# Reviewing replacements in a minibinder against a DinB-like protein

Target, a DinB-like domain-containing protein from Acidobacteriota: MEYRSIAEIISEGETVRAATREFTSGITVAESERLADGEKWTLRELFEHVSLVDSSLLKLIQMLAAKSGPSETASNSVAGEFIERMNGVYTKKLEAPDRVRPTGNVAMSESLQSIEESFAALKAMAETLEGTDLMGLKYPHPYFGEMTAPEWMVLRNAHETRHVEQAKGILAKVRAQ

Starting binder, 69 residues: MKDFENMSEDEIMEYLGKELGLTKEQLEDAIEIFNASVYSFGGDDEKIIKKALVKNFKAVKKLLEESKQ

The site combined a helical face of the target (S56, K59, L60, M63) with two loops, one around D98–V100 and one spanning L137–E146. Binder helix 2 lay across the helical face, the following loop reached target Y90 and H141, and helix 3 ran along target Y139–Y143.

All structures and binding effects were computed, not measured. Each mutant was built on and compared with the incumbent, the best design up to that point.

## E32R+A36K+A52L

E32R+A36K+A52L was predicted to weaken binding greatly. No reliable complex emerged. Binder E32 had formed a salt bridge with target K59, and A36 had sat against target S56, so two long cations there may have brought repulsion and crowding. Leucine also added bulk where A52 had met target P142.

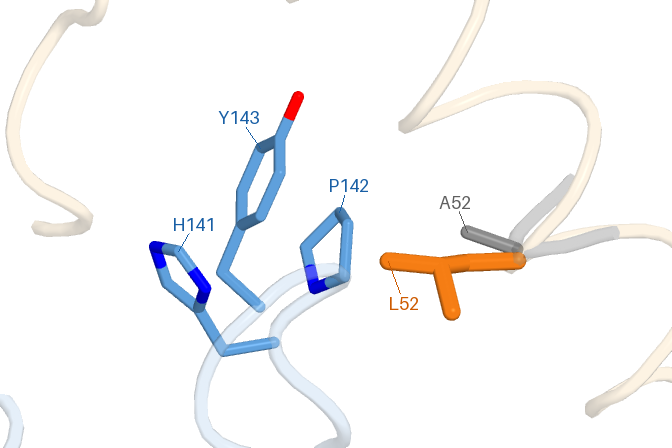
A52L near target H141, P142 and Y143, with the mutant laid onto the earlier pose (old side chain gray, new orange, target blue). Here and below, any dashes link polar atoms that lie close in one sampled model; the text counts only contacts that most of the models share.

## F41E+K55V+L63W+E66I

Computed binding fell sharply with F41E+K55V+L63W+E66I. The binder could not be placed with confidence. Its F41 had nestled among target V89, Y90, F144 and L155, probably poor surroundings for a carboxylate, though the other replacements may have contributed.

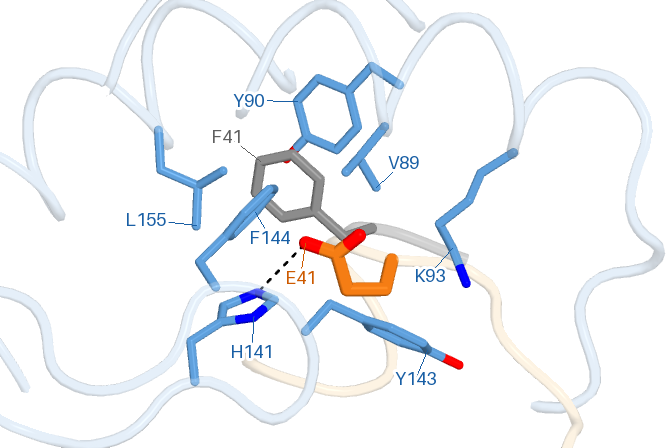
F41E among target V89, Y90, H141, F144 and L155.

## L63R

L63R was disfavored by the calculation. Arginine donated a hydrogen bond to the backbone of target K138 but gave up leucine's packing against target M63 and L64. The nonpolar contact was apparently worth more.

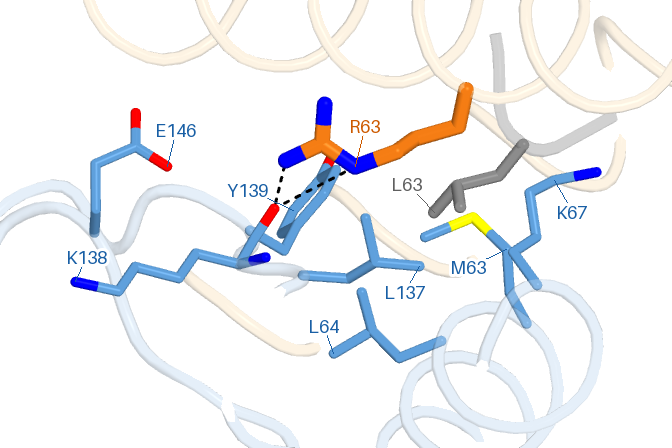
L63R with target M63, L64 and K138.

## F34R+A52E+N56Q+A59L

F34R+A52E+N56Q+A59L left computed binding about level. Binder Q56 kept the hydrogen bond to the backbone of target P140 but lost the one to Y139. Binder E52 and L59 still touched this target loop, while R34 approached the like charge of target R99. Gains and losses may have cancelled.

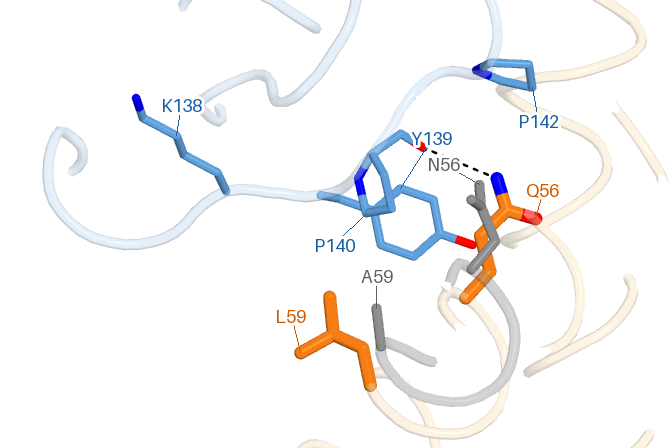
N56Q and A59L beside target Y139 and P140.

## E32M+I33V+S37K+V38L

E32M+I33V+S37K+V38L was expected to be a much weaker binder. With no dependable pose, the old contacts offered the only clues. Methionine could not pair with target K59, valine had less reach toward target L60 and M63, and lysine probably overfilled the space beside target W152.

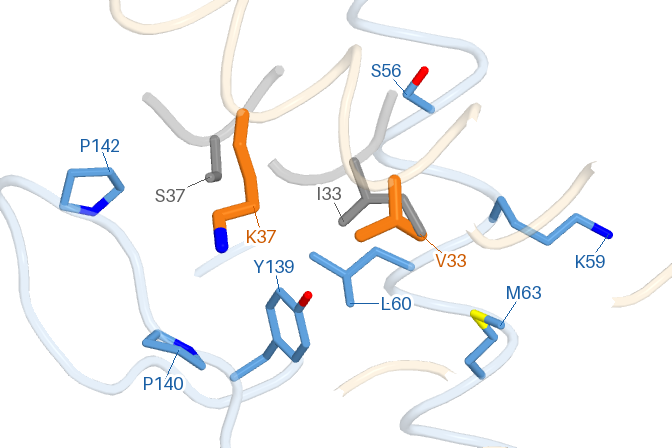
I33V and S37K near target K59, L60, M63 and Y139.

## I33F

I33F was predicted to strengthen binding and became the incumbent. Phenylalanine touched the same target residues as isoleucine: K59, L60, M63 and Y139. Its broad ring probably filled this largely nonpolar patch better, even though binder D29 lost its salt bridge to target K59.

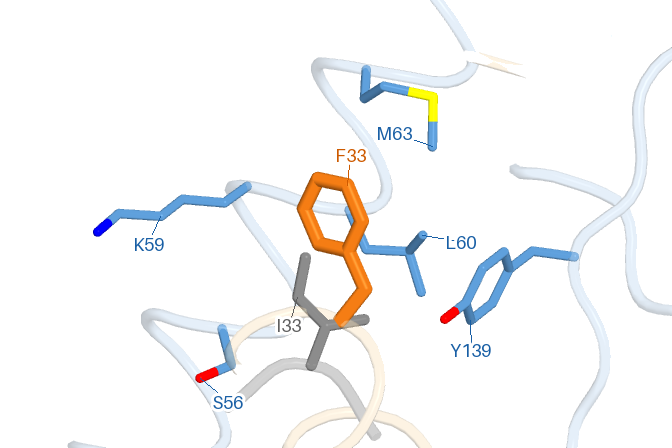
I33F against target K59, L60, M63 and Y139.

## E9S+F41W+A59V+K68R

The predicted effect of E9S+F41W+A59V+K68R was roughly neutral. Tryptophan added target F144 to the contacts of binder position 41. Meanwhile S9 lost the salt bridge to target R99, V59 kept target P140 but left Y139, and R68 made no lasting contact.

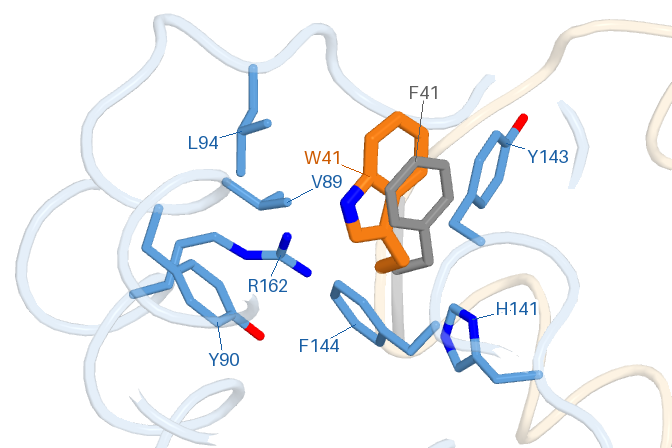
F41W among target V89, H141, Y143 and F144.

## S40T+K55D+N56S

The calculation barely distinguished S40T+K55D+N56S from the incumbent. Binder T40 kept the backbone hydrogen bond to target Y90, adding packing against L57 and a hydrogen bond to H141. Binder S56 still engaged target Y139, but D55 forfeited a salt bridge to target E146, possibly offsetting any gain.

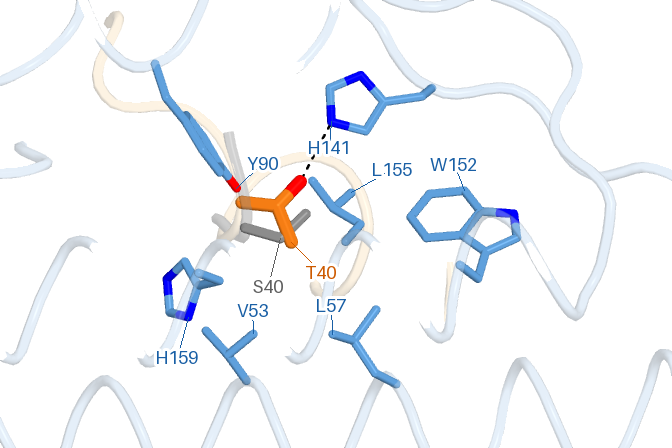
S40T with target L57, Y90, H141 and L155.

## E32D+S37M+D44I+V60M

Computed binding went down with E32D+S37M+D44I+V60M. The shorter D32 lost both the salt bridge to target K59 and the hydrogen bond to S56. Both new methionines gained contacts, but binder A36 and S40 lost some of theirs, suggesting that helix 2 sat less snugly.

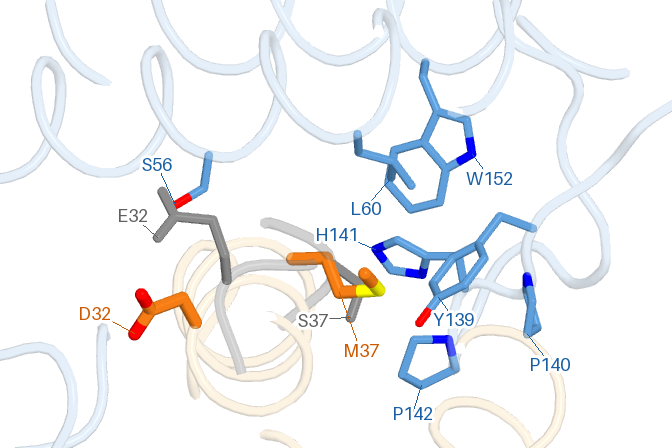
S37M and E32D with target S56, Y139, H141 and W152.

## E32Y+A36Q+A59T+L64F

E32Y+A36Q+A59T+L64F was strongly disfavored by the calculation. Binder Y32 hydrogen-bonded to the target backbone at S55 and S56 but could not replace the salt bridge to K59. Binder Q36 and T59 kept their predecessors' partners, and F64 reached target M63. The lost charge pair and crowding at position 36 were plausible costs, though the contacts did not explain so large a drop.

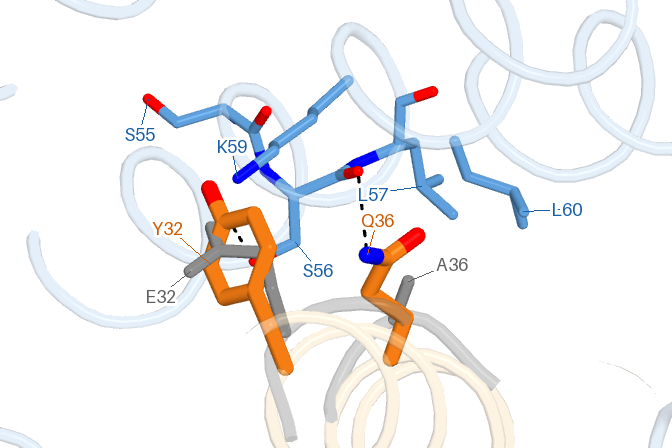
E32Y and A36Q along target S55, S56, L57 and K59.

## S37G+F41W+K55E+K68Q

S37G+F41W+K55E+K68Q was expected to bind about as well as the incumbent. Binder W41 spread across a wider surface, including target M86, Y90 and L94. However, G37 lost packing against target W152, E55 lost the salt bridge to target E146, and Q68 disengaged. Again, a larger ring came with no net benefit.

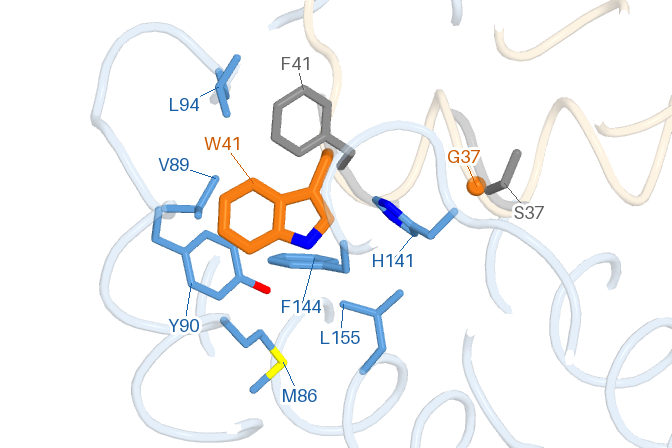
F41W and S37G with target M86, Y90, L94 and H141.

## A59G

The predicted effect of A59G was negative. Removing one methyl group erased this position's contact with target Y139 and P140. Glycine's flexibility may also have destabilized helix 3.

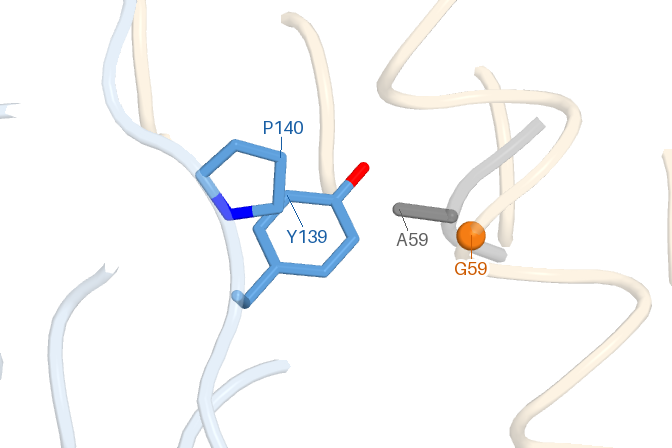
A59G opposite target Y139 and P140.

## F33Y+N35R+S37A+F41V

Computed binding went up with F33Y+N35R+S37A+F41V, which became the incumbent. Binder Y33 kept phenylalanine's partners, while R35 only grazed target S56. Binder A37 retained the backbone hydrogen bond to target H141 and packed against both H141 and W152. The smaller V41 still reached target H141 and Y143 and exchanged V89 for Y90, so a ring appeared dispensable there. This mutant alone could not apportion the credit.

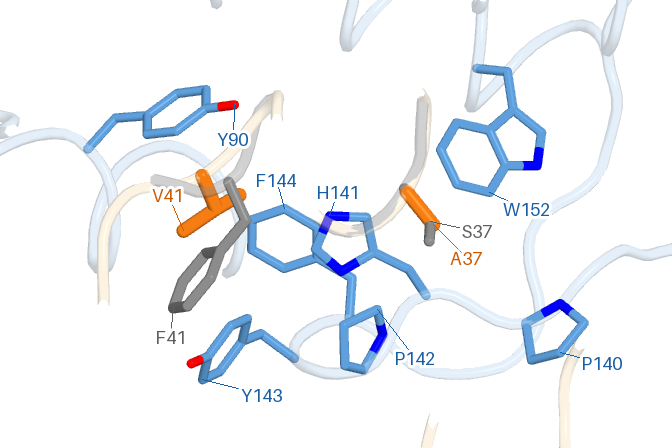
F41V and S37A with target Y90, H141, Y143 and W152.

## Y33I+F34M+A36I+I48L

Y33I+F34M+A36I+I48L was predicted to weaken binding severely. No trustworthy pose remained. It removed the ring at binder position 33 and put a branched side chain where A36 had fitted against target S56 and L57. Since the starting design had docked with I33, crowding at position 36 seemed a likelier reason for losing the pose, though that was not isolated.

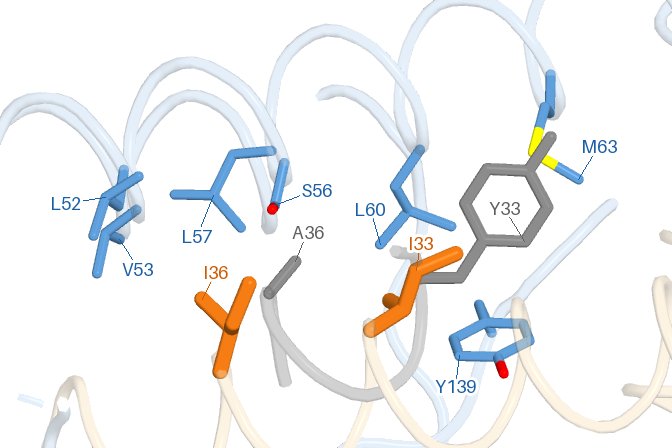
Y33I and A36I near target S56, L57, L60 and M63.

## S40T+G43V+E66I

The calculation favored S40T+G43V+E66I, making it the incumbent. Binder T40 preserved serine's hydrogen bonds to target Y90 and H141 and extended its packing from L155 to L57 and H159. Binder V43 gained target Y143, whereas I66 had no persistent partner. Closer loop packing was the likely benefit, although S40T had earlier appeared in a neutral mutant.

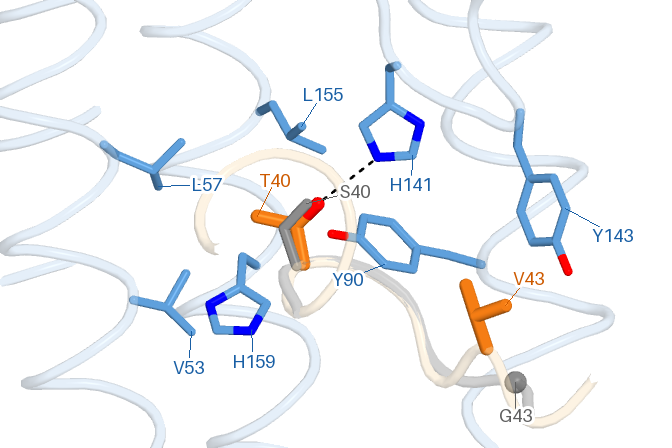
S40T and G43V with target L57, H141, Y143 and H159.

## Y33F

Y33F was expected to be a weaker binder. Both rings touched target K59, L60, M63 and Y139, so the contacts did not explain the difference. This single reversal nevertheless showed that the calculation preferred tyrosine in this background.

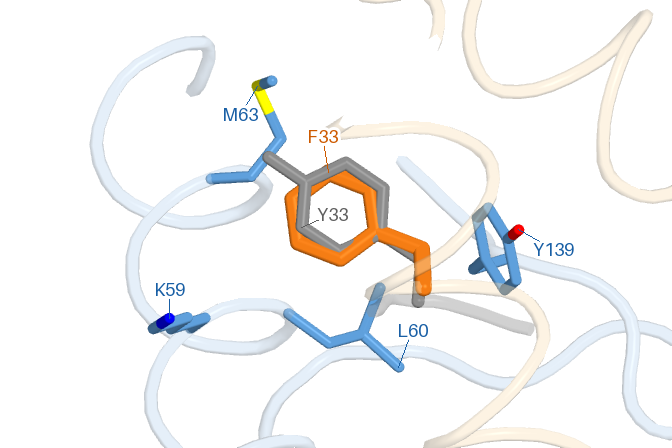
Y33F against target K59, L60, M63 and Y139.

## The resulting design

The best design carried I33Y+N35R+S37A+S40T+F41V+G43V+E66I. It had a confidently modelled interface and was predicted to bind far more strongly than the starting binder.

Final sequence: MKDFENMSEDEIMEYLGKELGLTKEQLEDAIEYFRAAVYTVGVDDEKIIKKALVKNFKAVKKLLEISKQ

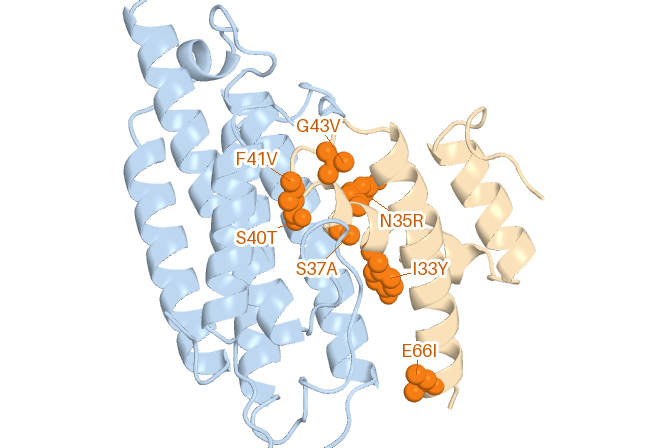
The final complex, with the target pale blue, the binder pale orange and side chains that differ from the start as orange spheres.

## What the predictions favored

The clearest preference was for an aromatic ring at binder position 33, against target K59, L60, M63 and Y139. Phenylalanine beat isoleucine, and tyrosine beat phenylalanine. Single replacements also supported keeping binder A59 against target Y139 and P140 rather than glycine, and binder L63 against target M63 and L64 rather than arginine.

Evidence from combined replacements was less direct. It favored glutamate at binder position 32 to reach target K59, and small residues at 36 and 37, facing target S56 and W152. In the binder loop, it favored T40 beside target H141 and nonpolar side chains at 41 and 43, with valine sufficient to reach target Y143. Binder N56 anchored helix 3 through hydrogen bonds to target Y139 and P140, although glutamine and serine appeared tolerable.

The predictions argued against replacing binder E32, adding bulk at 36 or 37, or placing an acid at 41. Every mutant that did so lost computed binding, though always alongside other replacements.